The target is a bacterial DUF427 domain-containing protein, or possibly one domain of it: MSFADRPDYRVDIHRRRNRITAEHDGRLIASTTAALLVDEQDHGLVFYFPRSDLQIELQRDPDAASRCPFKGQATYWRFDNDGDEPVCWSYEDPTEQVARLRNHVAFYQDRVIVRVGQAHPAVLGYGQP

The starting design is a minibinder of 93 residues: GKKRIKVIVKYHEPDIDSDDIDTMIYVAELNQYFRARKKEVTIDVPLKKTIHLQTIPDGPITGGVTVTVIGATVLSKSIDEENGVILVDIELN

The two are predicted to dock like this:
Amino acid sequence: MSFADRPDYRVDIHRRRNRITAEHDGRLIASTTAALLVDEQDHGLVFYFPRSDLQIELQRDPDAASRCPFKGQATYWRFDNDGDEPVCWSYEDPTEQVARLRNHVAFYQDRVIVRVGQAHPAVLGYGQP
Amino acid sequence: GKKRIKVIVKYHEPDIDSDDIDTMIYVAELNQYFRARKKEVTIDVPLKKTIHLQTIPDGPITGGVTVTVIGATVLSKSIDEENGVILVDIELN
Repeated sequence: MSFADRPDYRVDIHRRRNRITAEHDGRLIASTTAALLVDEQDHGLVFYFPRSDLQIELQRDPDAASRCPFKGQATYWRFDNDGDEPVCWSYEDPTEQVARLRNHVAFYQDRVIVRVGQAHPAVLGYGQP
Repeated sequence: GKKRIKVIVKYHEPDIDSDDIDTMIYVAELNQYFRARKKEVTIDVPLKKTIHLQTIPDGPITGGVTVTVIGATVLSKSIDEENGVILVDIELN
């Protein structure tokens, strides 16, 4: 029971060509110019990174699972050798309507710092104390 | 407290309809990104005299950009071509 029952449910997926990065504990863990921005009904914005642009090893969490009626079965991942809880998820077999999410990973954005573009006023050297 | 502002962005690209450029707005005082659907977005910002915005097109632009903010006065606008962002400082009305 998914889009067939709710054809007006919104999952808007937009490709960004900006440099988008993910950092955790001061380490760069992903960098891409091909992220997908997912703007889903009743969700905040979520950035999906192509799996090939990850710069760290991920370990599948076999005990974590969930199913979204609109996106499909979520697979969960942990950082290699670290922590007991997932840090990101993927849809390995997404529904047809969101097939573009295949081969992408999304991080929990309260645990992983995701930046869009490289600009930050302080970083751009406007010389303010 | 919060104040509601509306940010409107128009790109002057020769070969691209401005409405086809998906834009995000970063608000430094919130450390948060907002998506401007069809070139505009309404944002509730903190009650501070100055708010620092970044307008982020979805890819490279070569032309100019017009940024309008309803509910505030634009103090400055500058384009950082290296990083692909437009820096906009505003003063709340």

The site combines a hydrophobic patch with charged residues. Binder strand residues Met24, Tyr33 and Ile56 all rest against target Val116, and Met24 also reaches Phe47 and Arg16. Binder Asp22 forms a salt bridge with target Arg16, while binder Arg35 and Arg37 face an acidic area formed by target Asp12 and Asp39.

All structures and binding effects here are predicted by computation, and none comes from an experiment. Each candidate carries one binder mutation and is compared with the reference, the best design so far.

Q: What happens on changing proline 57 to glutamine, in strand 5 of the starting design?

A: Predicted binding is about the same, so the reference stays. The backbone hydrogen bond with target Asn18 survives and another forms with Arg16. In a shifted pose, binder Gln54 and Asn83 pick up contacts, while binder Tyr33 loses its hydrogen bond to the backbone of target Val116. These changes may offset one another.

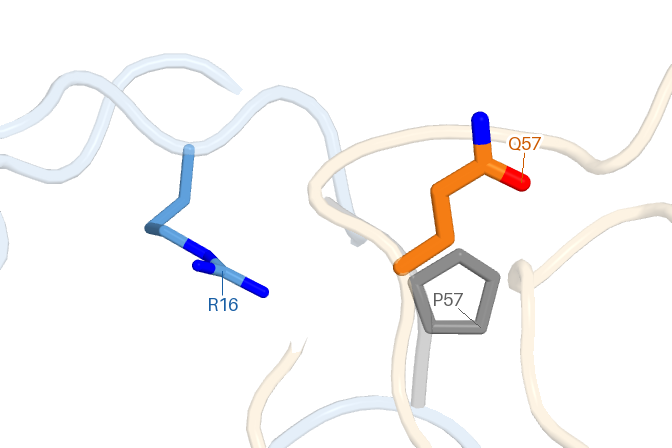
Proline 57 to glutamine beside target Arg16, with the old side chain in gray, the new one in orange and the target in blue. In every panel, a dashed line is a polar contact in that particular model; the text follows the consensus of the predictions, so the two can differ.

Q: How does aspartate 58 to leucine, in the adjoining loop, fare?

A: It brings a large predicted loss and is dropped. Asp58 only grazes target His14, Arg16, Arg17 and Asn18, and with leucine the binder cannot be placed reliably. A negative charge may suit these nearby arginines, though such light contacts do not establish the cause.

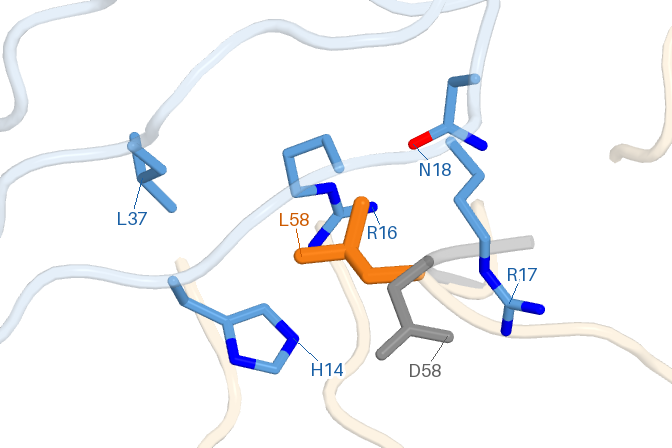
Aspartate 58 to leucine, overlaid on the reference pose, near target His14, Arg16, Arg17 and Asn18.

Q: What is the effect of valine 85 to lysine, in strand 8?

A: By the model, the candidate is about as likely to bind as the reference, and it is not kept. Val85 has no lasting contact, whereas lysine hydrogen-bonds to the backbone of target Val116. Binder Pro60 also gains a backbone hydrogen bond with target Tyr126. Added hydrogen bonds need not improve a design.

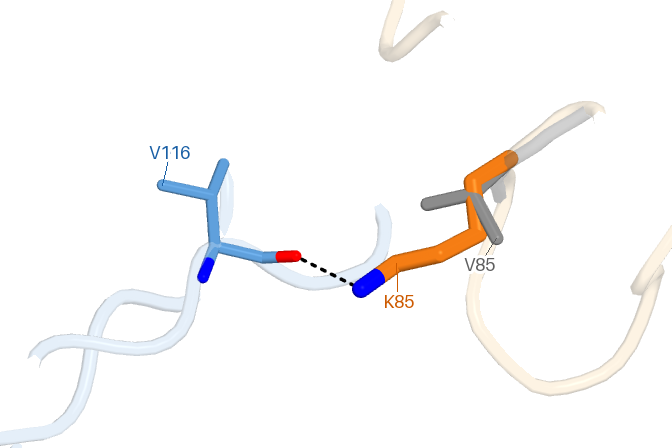
Valine 85 to lysine near target Val116, with the old binder overlaid on the new pose.

Q: In strand 2, what follows from methionine 24 to tyrosine?

A: Predicted binding is much weaker, and the mutation is discarded. Methionine lies against target Arg16, Phe47 and Val116, but the tyrosine candidate finds no dependable pose. A rigid ring with a polar tip probably fits poorly in the space that the flexible methionine fills.

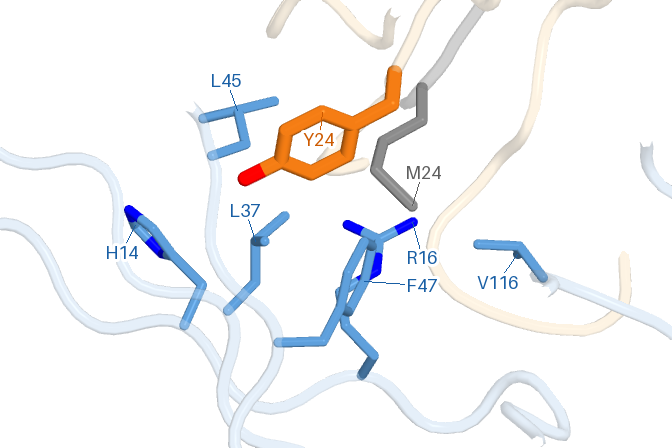
Methionine 24 to tyrosine among target Arg16, Leu37, Phe47 and Val116.

Q: What follows from methionine 24 to isoleucine?

A: The predicted gain is large, and this candidate becomes the reference. Ile24 still touches target Arg16 and Phe47 but trades Val116 for Leu37. As the pose shifts, binder Asn31 gains a hydrogen bond to the backbone of target Gln109, and binder Tyr33 reaches target Leu45. Isoleucine is compact, branched and well suited to strands, so it may seat this part of the binder better on the hydrophobic patch.

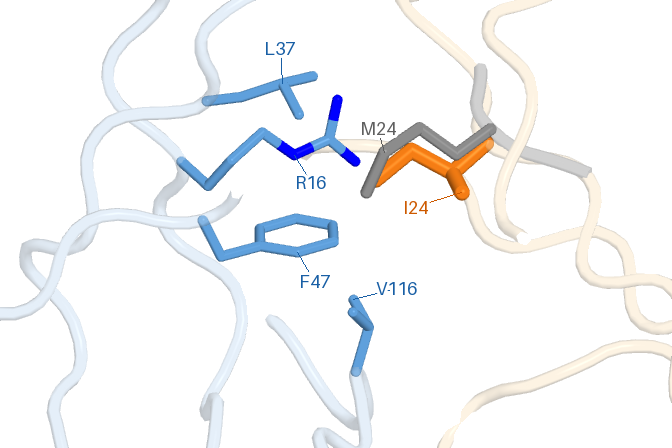
Methionine 24 to isoleucine near target Arg16, Leu37, Phe47 and Val116, with the old binder overlaid on the new pose.

Q: With Ile24 in place, what does the loop mutation asparagine 83 to aspartate do?

A: There is no clear predicted gain or loss, and Asn83 stays. Its backbone pairs with that of target Gln118, while aspartate hydrogen-bonds to the backbones of Gln118 and Ala119 and touches Gly117. The binder moves, giving its Ile56 and Pro57 backbone hydrogen bonds with target Arg16 but undoing the new Asn31 and Tyr33 contacts. The trade appears roughly even.

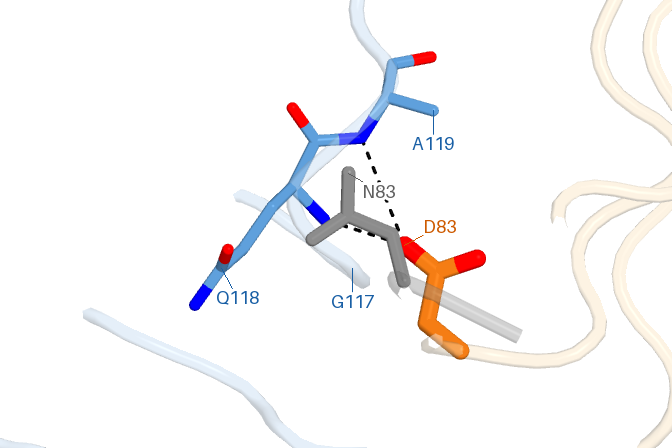
Asparagine 83 to aspartate near target Gly117, Gln118 and Ala119, with the old binder overlaid on the new pose.

Q: How does tyrosine 33 to phenylalanine, in strand 3, compare?

A: Predicted binding is essentially unchanged, and the reference stands. Tyrosine's hydrogen bonds to the backbones of target Val114 and Val116 disappear. In a shifted pose, the ring still lies against Leu45, Phe47 and Val116 and adds Val114, which suggests that packing can make up for the missing hydroxyl.

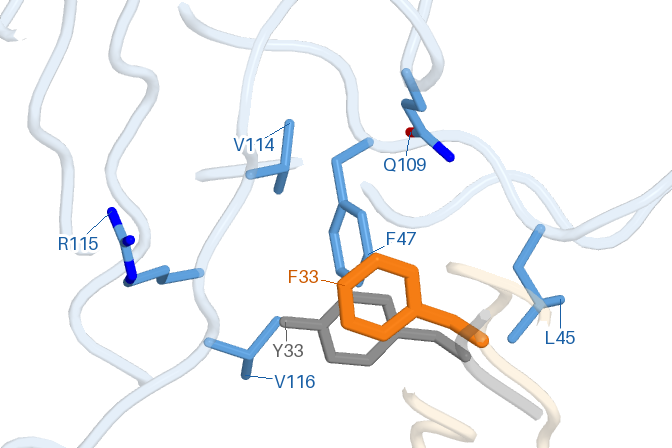
Tyrosine 33 to phenylalanine among target Leu45, Phe47, Val114 and Val116.

Q: What comes of glycine 59 to valine, in the loop after strand 5?

A: Predicted binding is stronger, and Val59 joins Ile24 in the reference. The residue itself makes little contact: glycine brushes target Arg17, and valine brushes Ala119. However, the pose shifts and neighboring binder Pro60 settles against target Ala119 and Pro121. Valine allows fewer backbone shapes than glycine, so it may help by positioning the loop.

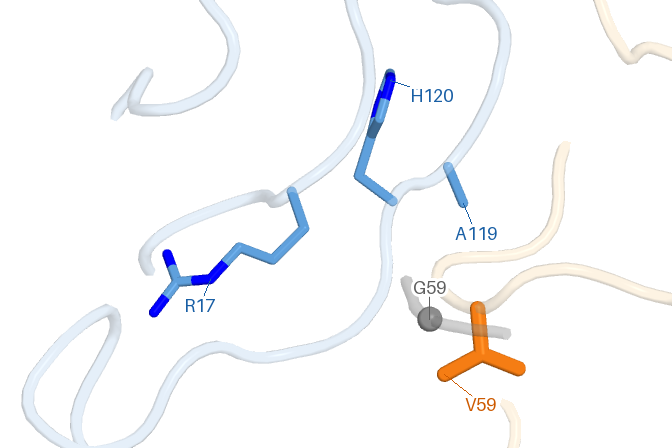
Glycine 59 to valine near target Arg17, Ala119 and His120.

Q: On this reference, what does asparagine 83 to aspartate do?

A: Predicted binding again holds level, and the mutation is left out. The backbone pairing with target Gln118 persists, and aspartate adds a salt bridge with target Arg115. The cost of drawing charged groups away from water may cancel their attraction.

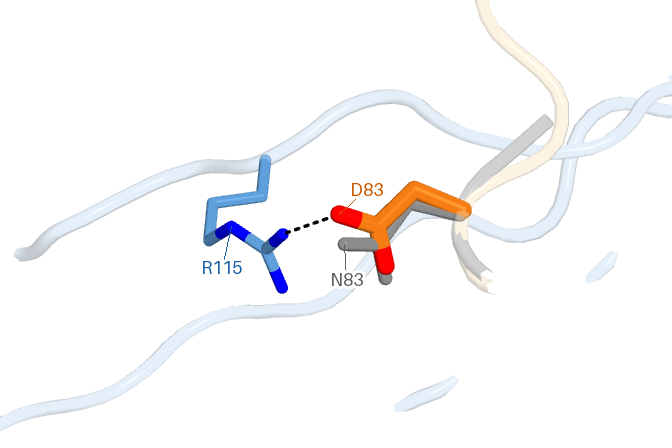
Asparagine 83 to aspartate beside target Arg115.

Q: What is the result of asparagine 31 to leucine, in strand 3?

A: The model makes this candidate far less likely to bind, so Asn31 stays. Asparagine hydrogen-bonds to the backbone of target Gln109, and with leucine no trustworthy complex emerges. Leucine is similar in size but has no amide, which points to a need for polar chemistry here.

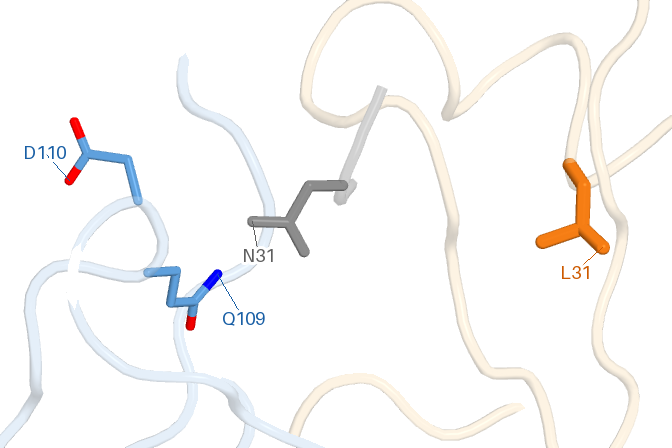
Asparagine 31 to leucine, overlaid on the reference pose, near target Gln109 and Asp110.

Q: How does the design respond to isoleucine 24 to proline?

A: A large predicted loss rules the candidate out. Ile24 rests on target Arg16 and Phe47 in the reference, while the placement of the proline version is uncertain. Proline lacks a backbone amide hydrogen and restricts the chain, so it probably distorts strand 2.

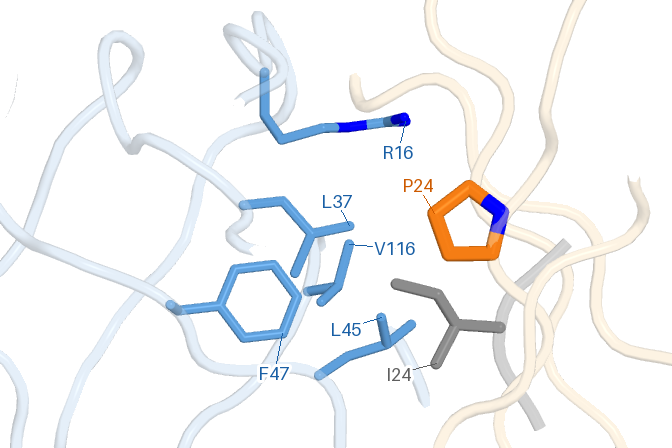
Isoleucine 24 to proline among target Arg16, Leu37, Phe47 and Val116.

Q: In strand 5, what happens with isoleucine 56 to phenylalanine?

A: Predicted binding is weaker, and Ile56 is retained. The ring keeps the contact with target Val116 and adds Gly117, while binder Ile24 regains target Leu37. These contacts do not explain the loss, though the strand may accommodate a smaller, branched side chain better.

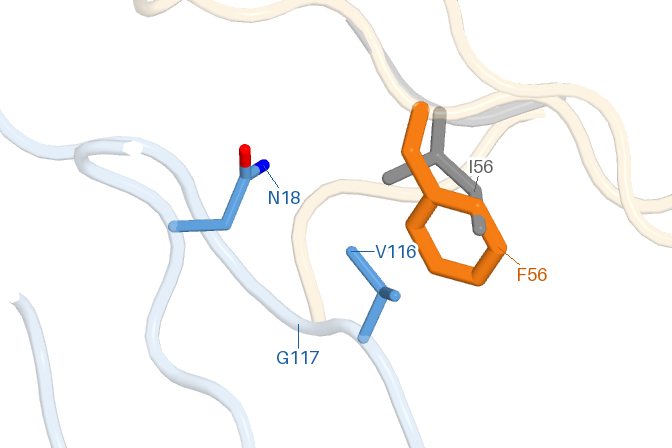
Isoleucine 56 to phenylalanine near target Asn18, Val116 and Gly117.

Q: What about the loop mutation isoleucine 16 to aspartate?

A: The candidate is about equally likely to bind, by the model, and is not carried forward. Neither residue makes a steady contact with the target, which probably explains why so sharp a change in chemistry is tolerated.

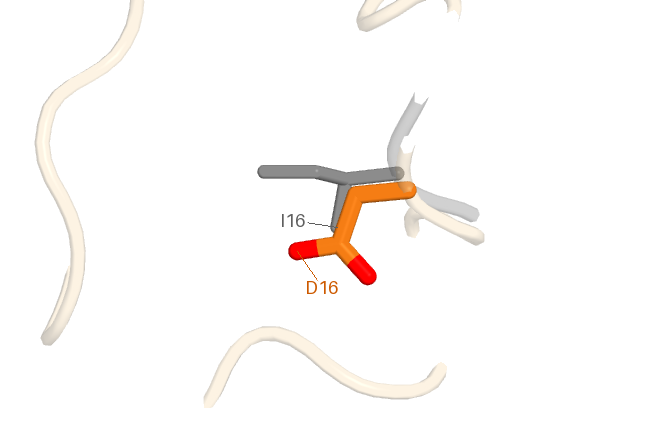
Isoleucine 16 to aspartate, with no target residue close enough to be drawn.

Q: What is the effect of aspartate 58 to tyrosine?

A: The result is a predicted loss, so Asp58 stays. Aspartate only skims target Arg16, Asn18 and Ala119, whereas tyrosine presses against Arg16 and Pro129. Binder Ile56 gains target Gly117, but binder Asp22 loses its backbone hydrogen bond with target Arg16. Together with the leucine result, this suggests that small size or negative charge matters more here than added packing.

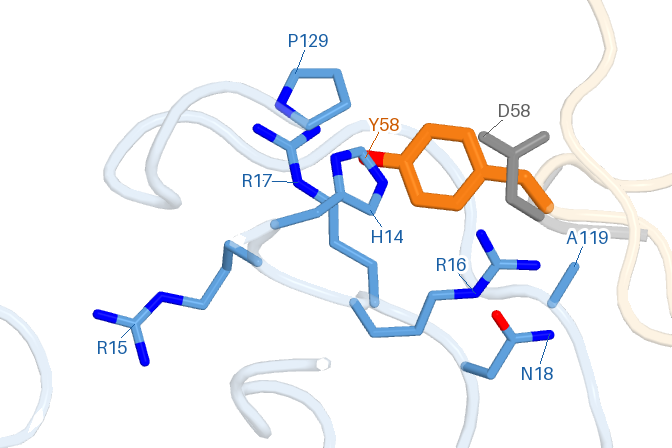
Aspartate 58 to tyrosine near target Arg16, Asn18, Ala119 and Pro129.

Q: How does isoleucine 56 to asparagine fare?

A: Predicted binding is far weaker, and the reference is unchanged. Isoleucine covers target Val116, and the asparagine candidate has no reliable docking position. A polar amide is presumably a poor partner for that nonpolar surface, and it may also support the strand less well.

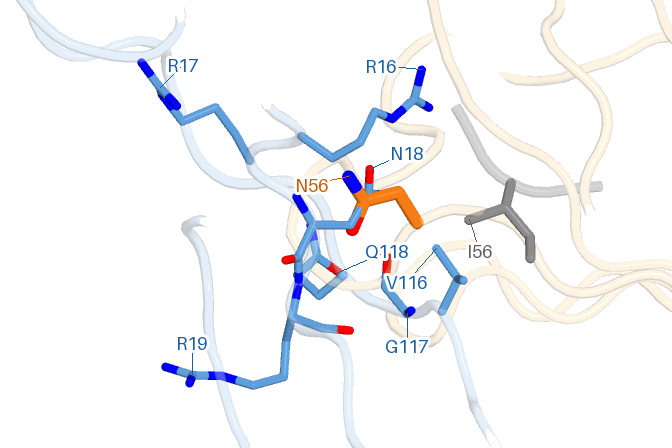
Isoleucine 56 to asparagine, overlaid on the reference pose, near target Arg16, Asn18, Val116 and Gly117.

Q: In strand 3, what comes of arginine 35 to tyrosine?

A: It produces a large predicted loss and is set aside. Although close to the like charge of target Arg16, Arg35 forms a salt bridge with target Asp39, hydrogen-bonds to His14 and lies along His14 and Leu45. Tyrosine touches His14, Leu37 and Leu45 but loses the polar links, and the shifted pose separates binder Pro60 from target His120. Packing apparently cannot replace a positive charge facing this acidic area.

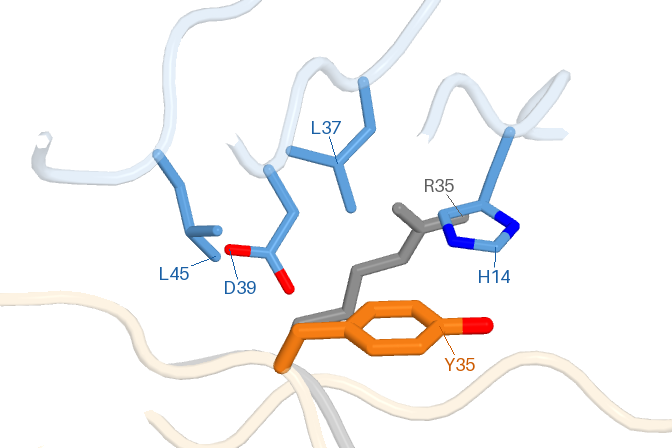
Arginine 35 to tyrosine near target His14, Leu37, Asp39 and Leu45, with the old binder overlaid on the new pose.

Q: What does valine 85 to serine do?

A: It leaves predicted binding about where it is, and Val85 remains. Valine makes only glancing contact with target Val116 and Gly117, and serine makes none that lasts. Since lysine is also neutral, this position seems to contribute little.

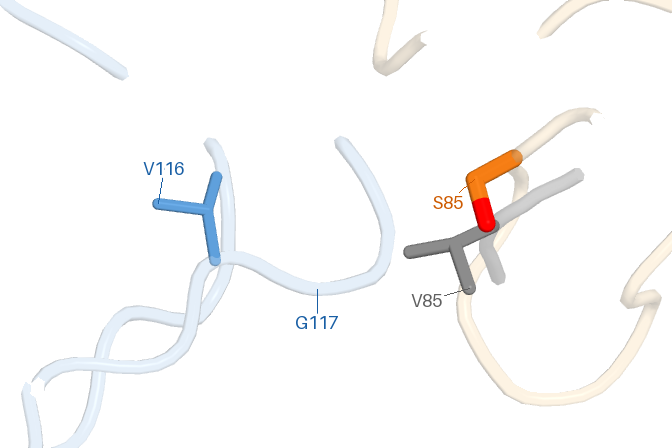
Valine 85 to serine near target Val116 and Gly117.

Q: What follows from aspartate 22 to tryptophan, in the loop before strand 2?

A: By the model, the candidate is less likely to bind, and it is dropped. Tryptophan keeps the backbone hydrogen bond with target Arg16 but gives up the salt bridge, spreading over Asp12, His14, Leu37 and Asp39. In the altered pose, binder Asp58 gains contacts with target His14 and Arg16. However, binder Arg35 nears the like charge of target Arg10, and binder Pro60 leaves target Ala119 and Pro121. The broader surface seems not to repay these costs.

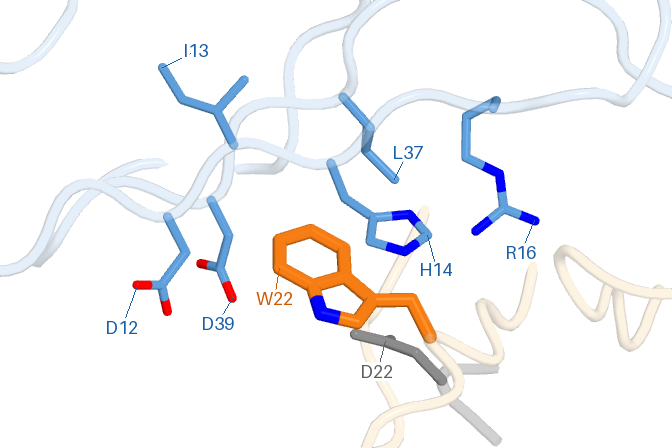
Aspartate 22 to tryptophan near target Asp12, His14, Arg16, Leu37 and Asp39, with the old binder overlaid on the new pose.

Q: With Ile24 and Val59 in place, how does tyrosine 33 to phenylalanine compare?

A: It gives a predicted gain and becomes the reference. As before, the hydrogen bonds to the target backbone go, while the ring keeps Leu45, Phe47 and Val116 and adds Val114. This time binder Ile24 also recovers its contact with target Leu37. The same mutation is neutral with Gly59, so the pose that accompanies Val59 may better suit a wholly nonpolar ring.

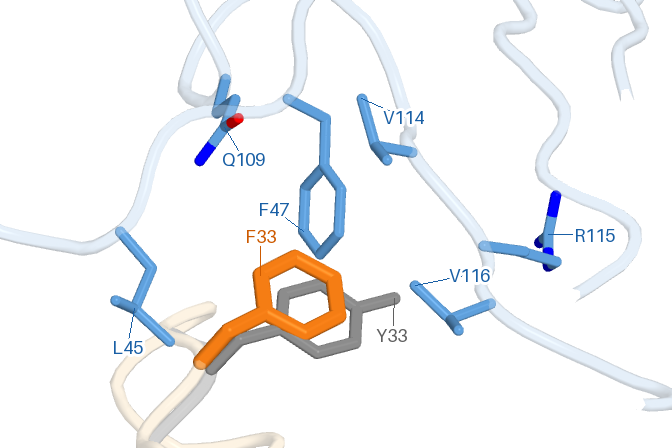
Tyrosine 33 to phenylalanine beside target Leu45, Phe47, Val114 and Val116.

The best design overall combines methionine 24 to isoleucine, glycine 59 to valine and tyrosine 33 to phenylalanine. Its predicted binding is much stronger than that of the start, and its interface is modelled with confidence.

Its sequence is: GKKRIKVIVKYHEPDIDSDDIDTIIYVAELNQFFRARKKEVTIDVPLKKTIHLQTIPDVPITGGVTVTVIGATVLSKSIDEENGVILVDIELN

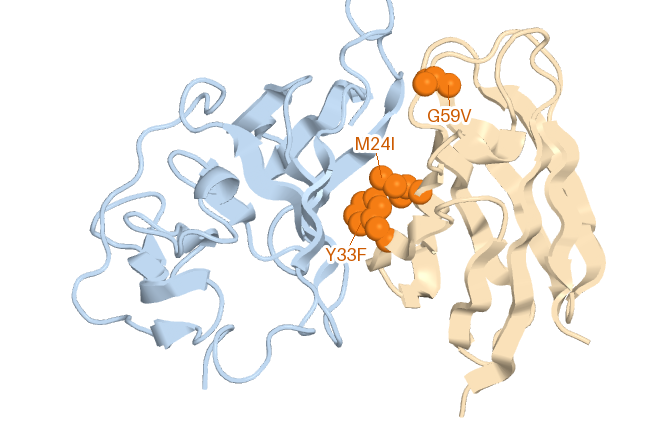
The whole final complex, with the target in pale blue, the binder in pale orange and the side chains that differ from the start as orange spheres.

For this target, the predictions favor well-fitted nonpolar side chains over the patch of Leu37, Leu45, Phe47, Val114 and Val116. Binder position 24 does best with isoleucine, and tyrosine or proline there is very costly. Position 56 also prefers isoleucine to a larger ring or a polar amide. Position 33 accommodates an aromatic ring, with phenylalanine ahead of tyrosine once Val59 is present. Valine at 59 appears to act indirectly, helping binder Pro60 rest on the target loop from Ala119 to Pro121.

Around that core, the predictions favor matched polar groups: binder Asp22 against target Arg16, binder Arg35 toward target Asp12 and Asp39, and binder Asn31 at the backbone of target Gln109. Binder Asp58 is worth keeping despite its light contact. Every nonpolar or aromatic replacement tried at these positions brings a predicted loss, even when it adds packing, so such swaps are best avoided. Binder positions 16, 57, 83 and 85 tolerate the mutations tried, but none of those offers a clear predicted gain.